Biochemist: The target is a RidA family protein from Actinomycetes: MLVIDNPSTVAAPAGAYSHVARVDVGTGTLLFLSGQIALDDDGALVGPGDMAAQATRVFELIGAILAAHGATLADVVNIRTFLTDMAQLPQYGQVRRRVFTGPPPTSTTVEVSRLFRDGALLEVEVVAAVAAS

The starting nanobody, numbered sequentially along its chain, is: QVQLVESGGGMVQPGGSLRLSCAASGFKITFNAMSWVRRAPGKGPEWVSTIIPGGGNTYYADSVKGRFTISRDNAKNTLYLQMNSLKPEDTALYYCARARGDFLTVSGMEHWGQGTQVTVSS

Predicted starting complex, target first:
């Protein structure tokens, strides 16, 4: 019913947390993902100073985590975005529009004073919902 | 809205090479697991290869490992399959698909293209 894991499709978490929790609910499944920042497989920041590059990397990581649980970004029902500079919202939005081409998920976007890695311009947390097979 | 169009098939001799292309529209391959599947004459579909987002992780059926290479060009929204050292057993209609569910099996594939024919004959 409940699985909490770190899929091999991405690098291990940078700290004491898990990338995804899978919760079976009736005939469907909810996937709760930890917030992602733009790290490569060695834990280095992708695209310093470049919101579009960082957002692209973040959604690649989310996609890779979802794939390990049989889901895609089209299954995302809720998205929370934490930006360090709201003036960069248009650059984030450009990438996000390419990700969500159907009905978009419910959304919160806020500016925060800091993320847990210096130079991270955004962090994105999603919930996905899929029908059980 | 989602459309996948395969190309690059043809006739080759055993030991030859081909590069298949798959043009995607209606979604970005950047953020999706993408696969190649083939259907040999008189047979059911067989999973060939998958590429997932983010790390370039690639997966291959044992029958093609070492000979085929899956890749993608995110800017062109195009998936590729480089097929080297082709054998008569590789003769099939090749499809690309967006992977969902178990991305190492045919049952996990959605939104198939029309396919491109590869014929390897001695």
């Amino acid at each position: 019913m409940l699985v909490i894991d770190n899929p091999s499709t991405v690098a291990a978490p940078a700290g004491a947390y898990s990338h995804v929790a899978r919760v079976d609910v009736g005939t469907g499944t909810l996937l709760f993902l930890s917030g992602q920042i733009a790290l490569d497989d060695d834990g280095a920041l992708v695209g310093p100073g470049d919101m579009a590059a960082q957002a692209t990397r973040v959604f690649e990581l989310i996609g890779a985590i979802l794939a390990a649980h049989g889901a895609t970004l089209a299954d995302v029902v809720n998205i929370r975005t934490f930006l360090t500079d709201m003036a960069q919202l248009p650059q984030y939005g450009q990438v996000r529009r390419r990700v969500f081409t159907g009905p978009p998920p419910t959304s919160t976007t806020v500016e925060v004073s800091r993320l847990f890695r210096d130079g991270a311009l955004l962090e994105v947390e999603v919930v996905a919902a899929v029908a059980a097979s | 809205q989602v459309q996948l169009v395969e190309s690059g098939g043809g006739m080759v001799q055993p030991g030859g090479s081909l590069r298949l292309s798959c043009a995607a529209s209606g979604f970005k391959i950047t953020f999706n697991a993408m696969s190649w599947v083939r259907r040999a004459p008189g047979k059911g579909p067989e999973w060939v290869s998958t590429i997932i987002p983010g790390g370039g992780n690639t997966y291959y059926a044992d029958s093609v490992k070492g000979r085929f290479t899956i890749s993608r060009d995110n800017a062109k929204n195009t998936l590729y399959l480089q097929m080297n050292s082709l054998k008569p057993e590789d003769t099939a209609l090749y499809y690309c698909a967006r992977a969902r569910g178990d991305f190492l099996t045919v049952s996990g594939m959605e939104h198939w293209g029309q396919g491109t024919q590869v014929t390897v004959s001695s």

Structural biologist: The structures are modelled, so every effect on binding is a prediction rather than a measurement.

Biochemist: The binder's G55, in CDR2, grazes target D41 and R57. What does G55→S do to engagement?

Structural biologist: Probably much weaker engagement, with no reliable pose. The loop may need glycine's backbone freedom.

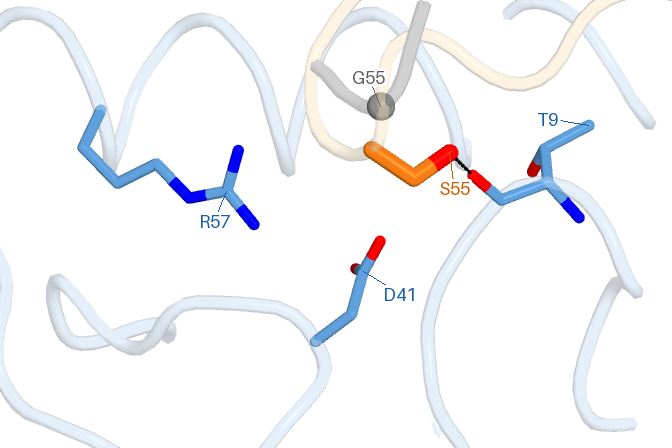
G55→S near target T9, D41 and R57, with the old side chain gray, the new one orange and target residues blue. The close-ups each come from a single predicted structure, whose polar contacts are dashed; some don't hold up in repeat predictions, and the text doesn't count them.

Biochemist: Binder F31 rests against target T56, F59, E60, L73 and V99, while binder R100 contacts T72 and forms a salt bridge with D75. Is F31→N/R100→N stronger or weaker?

Structural biologist: Far weaker, by prediction, and no convincing complex emerges. Asparagine supplies neither a large nonpolar surface nor a positive charge, so either replacement could be responsible.

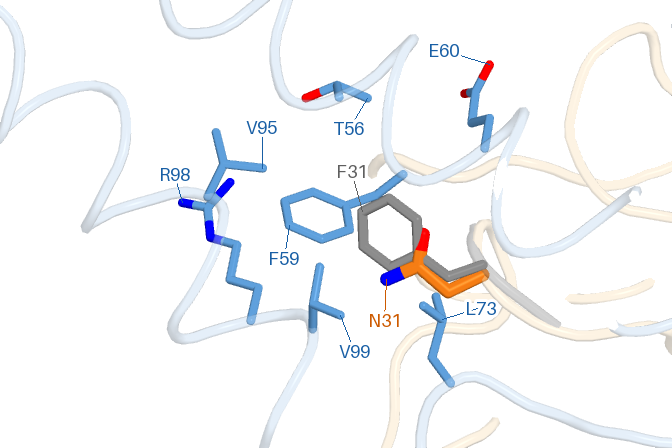
F31→N laid onto the earlier pose, near target F59, L73 and V99.

Biochemist: Binder N57 brushes target S8 and T9, and binder Y59 brushes T9. How does N57→G/Y59→F affect the bound state?

Structural biologist: It is predicted to be greatly destabilised, with no dependable pose. Such light contacts don't explain so large a loss.

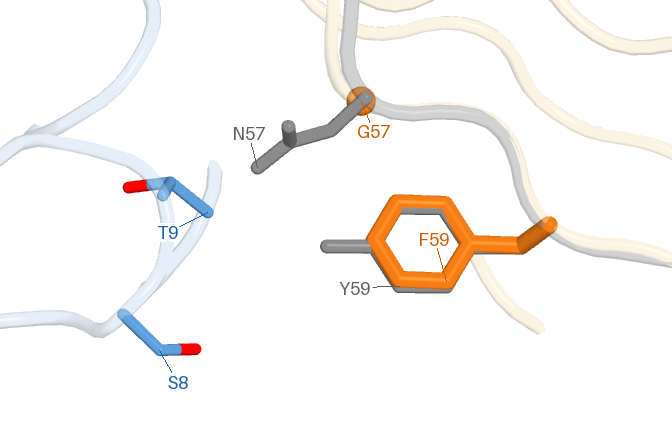
N57→G/Y59→F laid onto the earlier pose, beside target S8 and T9.

Biochemist: In CDR3, F103 lies against target A67. F103→G: keep or toss?

Structural biologist: Toss; predicted binding worsens sharply and the placement becomes uncertain. Removing the ring probably uncovers alanine's methyl group and may loosen the loop.

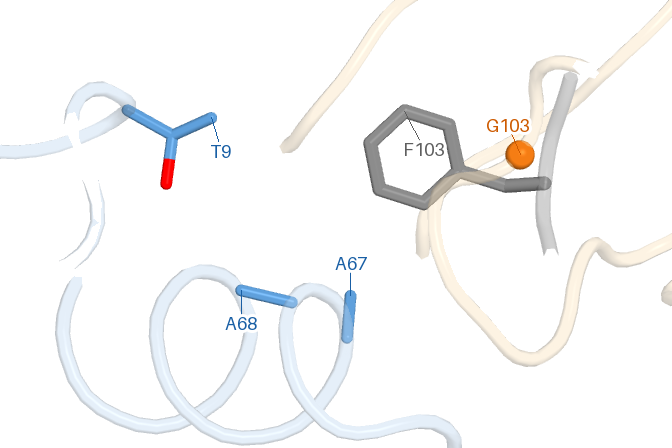
F103→G beside target T9, A67 and A68.

Biochemist: Binder N32 only just reaches target T72, and binder N57 skims S8 and T9. Does N32→F/N57→K at least match the starting design?

Structural biologist: Yes, and it is predicted to surpass it, becoming the best design so far. F32 settles against target T72, K57 grazes S8, and binder T30 trades packing for a hydrogen bond with target E60. The ring may cover threonine's methyl group better, but the two replacements arrive together, so neither gets sole credit.

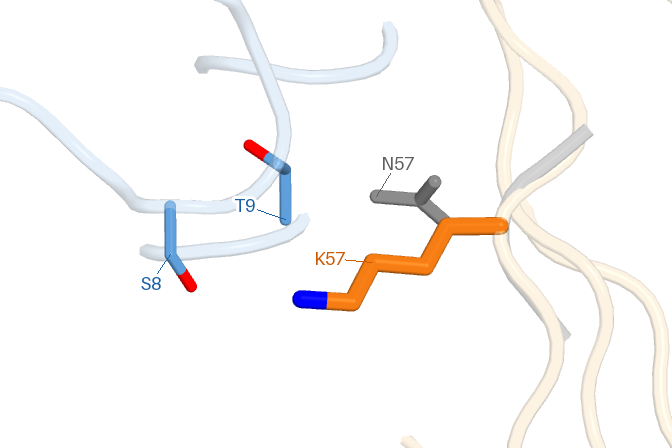
N57→K beside target S8 and T9.

Biochemist: Carrying both forward, what do you expect from F31→Q, at the ring facing target F59, L73 and V99?

Structural biologist: Probably much weaker engagement. The mutant has no trustworthy pose, and glutamine's polar amide seems a poor partner for that hydrophobic patch.

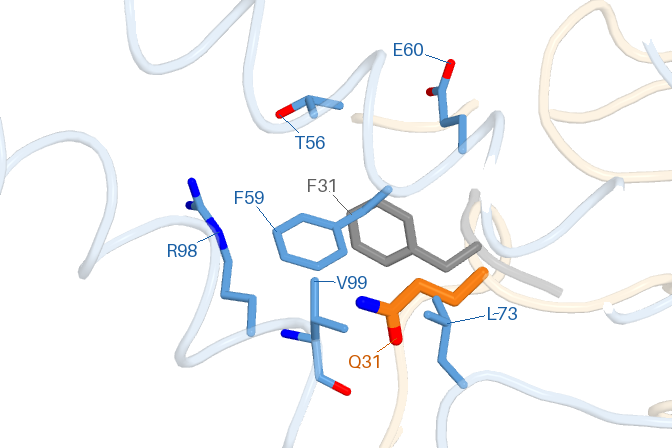
F31→Q laid onto the earlier pose, near target F59, L73 and V99.

Biochemist: Binder P53 nestles against target E60, G63 and A64. Stronger or weaker with P53→R?

Structural biologist: Much weaker in the prediction, with no clear docking. Glycine and alanine let a compact ring approach the target helix closely. Arginine is probably too bulky there, despite the nearby glutamate.

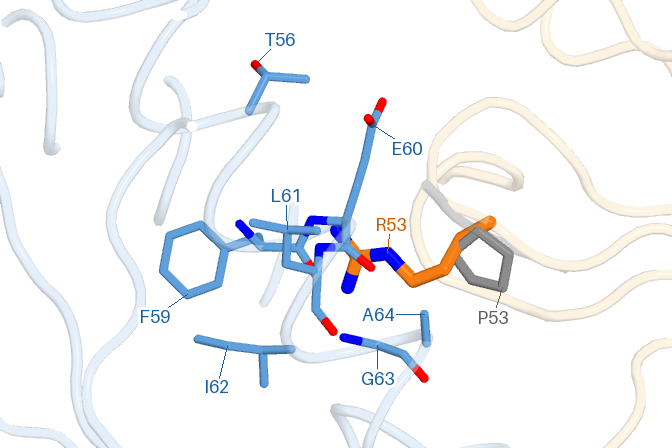
P53→R laid onto the earlier pose, near target E60, G63 and A64.

Biochemist: Back to binder F31, against target F59, L73 and V99. How would you characterise the bound state with F31→L?

Structural biologist: Severely destabilised, as computed, and without a credible pose. Leucine is hydrophobic too, which suggests that the site also needs the reach or flat face of an aromatic ring.

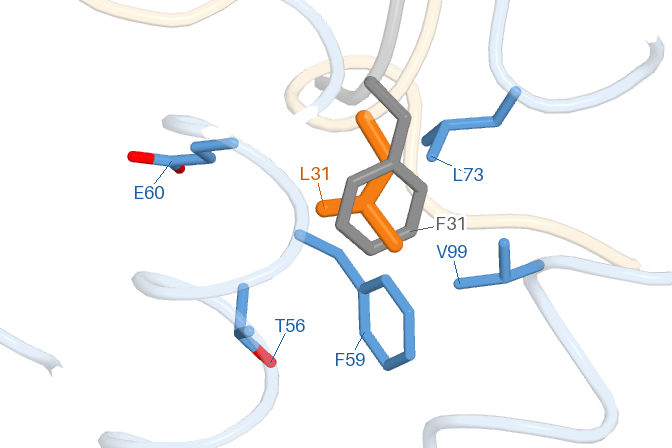
F31→L among target T56, F59, E60, L73 and V99.

Biochemist: That phenylalanine also contacts target T56 and E60. Keep or toss F31→S?

Structural biologist: Toss; expected binding is far worse, and no pose is convincing. Serine could in principle hydrogen-bond with those polar neighbours, but it probably leaves the hydrophobic patch uncovered.

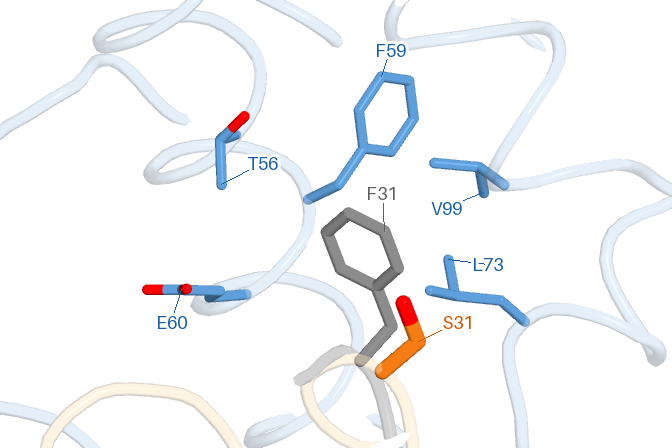
F31→S laid onto the earlier pose, near target T56, F59 and E60.

Biochemist: In the best design so far, binder G101 lightly touches target A67 and G70. Is G101→S at least as good?

Structural biologist: No, it is predicted to fall far short, with its placement unresolved. Even a small side chain may crowd this approach or alter the bend of CDR3.

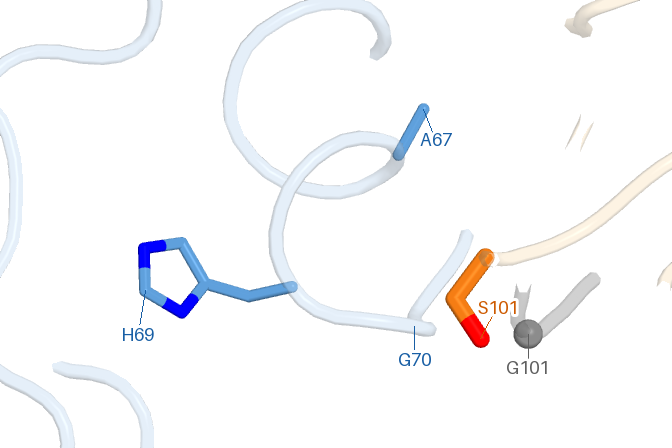
G101→S beside target A67, H69 and G70.

Biochemist: Binder F31 still sits among target T56, F59, E60, L73 and V99. What does F31→W mean for engagement?

Structural biologist: Probably stronger engagement, so W31 is carried forward. It keeps those contacts, reaches target V95 and R98, and hydrogen-bonds to the T56 backbone. The larger indole probably fills the space between the helices better, and its NH offers a donor that phenylalanine lacks.

The pose also shifts. Binder V2 now meets target T101, binder T30 regains packing against E60, and binder F32 moves from T72 to L73. The binder's K28 and I52 lose their packing against target R98 and T9, respectively.

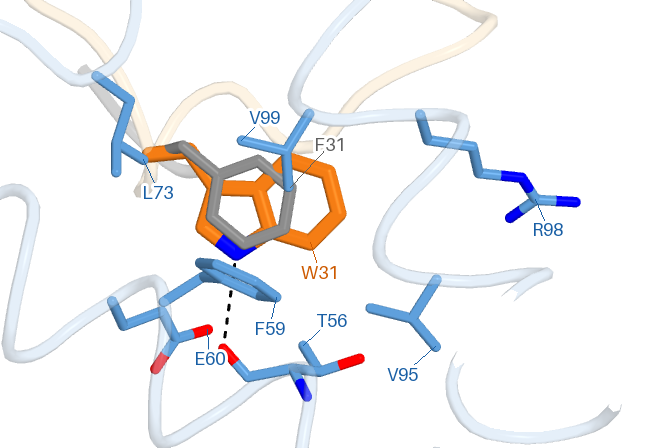
F31→W among target T56, F59, E60, L73, V95, R98 and V99.

Biochemist: The backbone of binder A99 hydrogen-bonds to target T72. Stronger or weaker with A99→P?

Structural biologist: Stronger, by prediction, making this the best design so far. P99 loses that bond and only grazes T72, but the nanobody repositions. Its F32, I52 and P53 gain packing against target T72, T9 and E60, respectively. Its V2 and F32 give up packing against target T101 and L73, and its T30 loses the hydrogen bond to E60. Proline may stiffen the base of CDR3 in a favourable shape, since its own contact doesn't explain the gain.

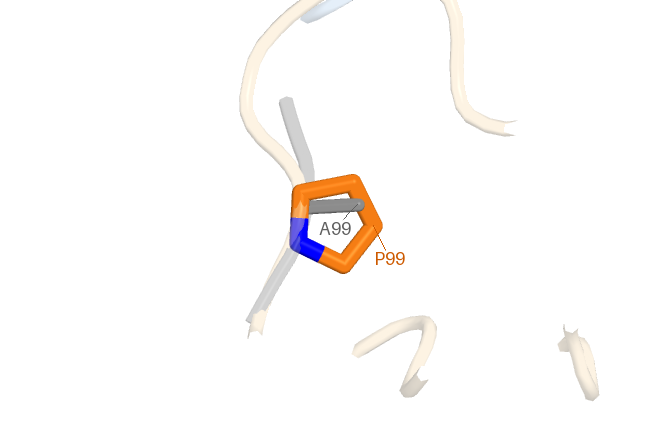
A99→P, with the old binder laid onto the new pose and no target residue close enough to draw.

Biochemist: With P99 in place, binder G54 skims target R57 and E60. What does G54→I do to the bound state?

Structural biologist: It is predicted to be strongly destabilised, leaving no reliable pose. Branched isoleucine may strain the CDR2 turn or collide with the target helix.

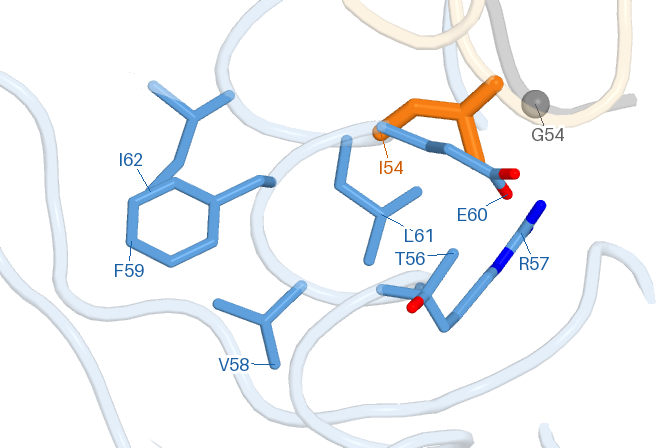
G54→I laid onto the earlier pose, near target T56, R57 and E60.

Biochemist: Binder F32 leans on target T72. F32→S: keep or toss?

Structural biologist: Toss; modelled binding worsens greatly. S32 makes no consistent contact with the target, probably because it is too short. That suggests the ring matters in this design.

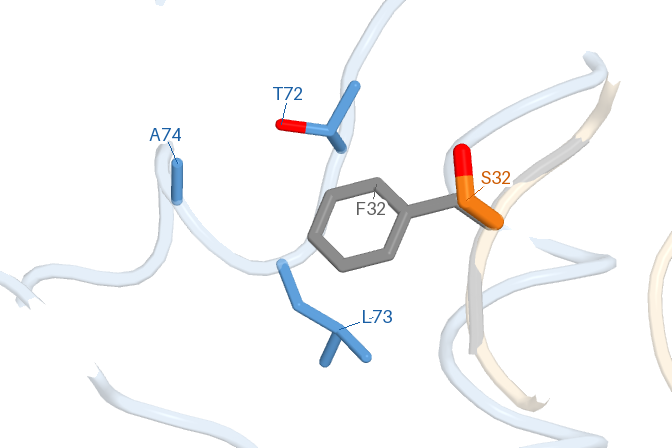
F32→S near target T72, L73 and A74.

Biochemist: Binder G101 now shares a backbone-to-backbone hydrogen bond with target G70. In this setting, does G101→S at least equal the best design so far?

Structural biologist: No, the prediction falls far short again, with no convincing pose. Serine has the same backbone groups, but may not readily adopt the geometry that lines them up.

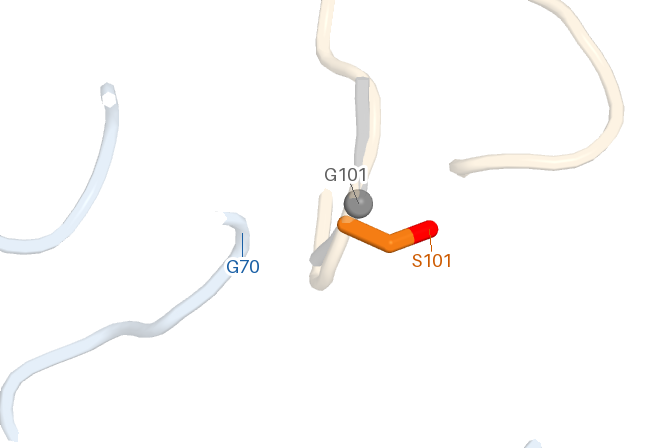
G101→S beside target G70.

Biochemist: Which design ranks highest overall?

Structural biologist: The one carrying F31→W/N32→F/N57→K/A99→P. It has a confidently modelled interface and is predicted to bind far better than the start: QVQLVESGGGMVQPGGSLRLSCAASGFKITWFAMSWVRRAPGKGPEWVSTIIPGGGKTYYADSVKGRFTISRDNAKNTLYLQMNSLKPEDTALYYCARPRGDFLTVSGMEHWGQGTQVTVSS

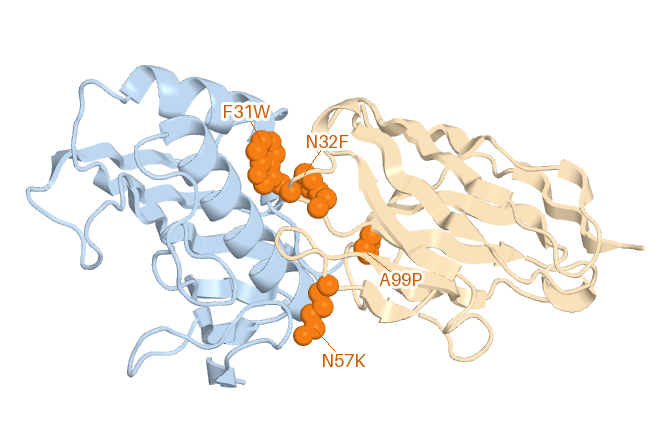
The whole final complex, with the target pale blue, the binder pale orange and side chains that differ from the start as orange spheres.

Biochemist: So what does this target want from a binder?

Structural biologist: In CDR1, the predictions favour a large aromatic at 31, preferably tryptophan, covering target F59, L73, V95 and V99 and bonding to the T56 backbone. Beside it, they favour phenylalanine at 32 against target T72.

In CDR2, compact P53 suits the target helix at G63 and A64, while I52 contacts target T9 and A64. Binder K57 ends up hydrogen-bonded to the target's S8 backbone, though its separate contribution is unknown.

In CDR3, the favoured arrangement has proline at 99, positively charged R100 paired with target D75, G101 bonded to target G70, and the F103 ring over target T9 and A67.

The predictions argue against small, polar or aliphatic side chains at binder position 31, stripping the rings from 32 or 103, and adding bulk at 53 or at glycines 54, 55 and 101.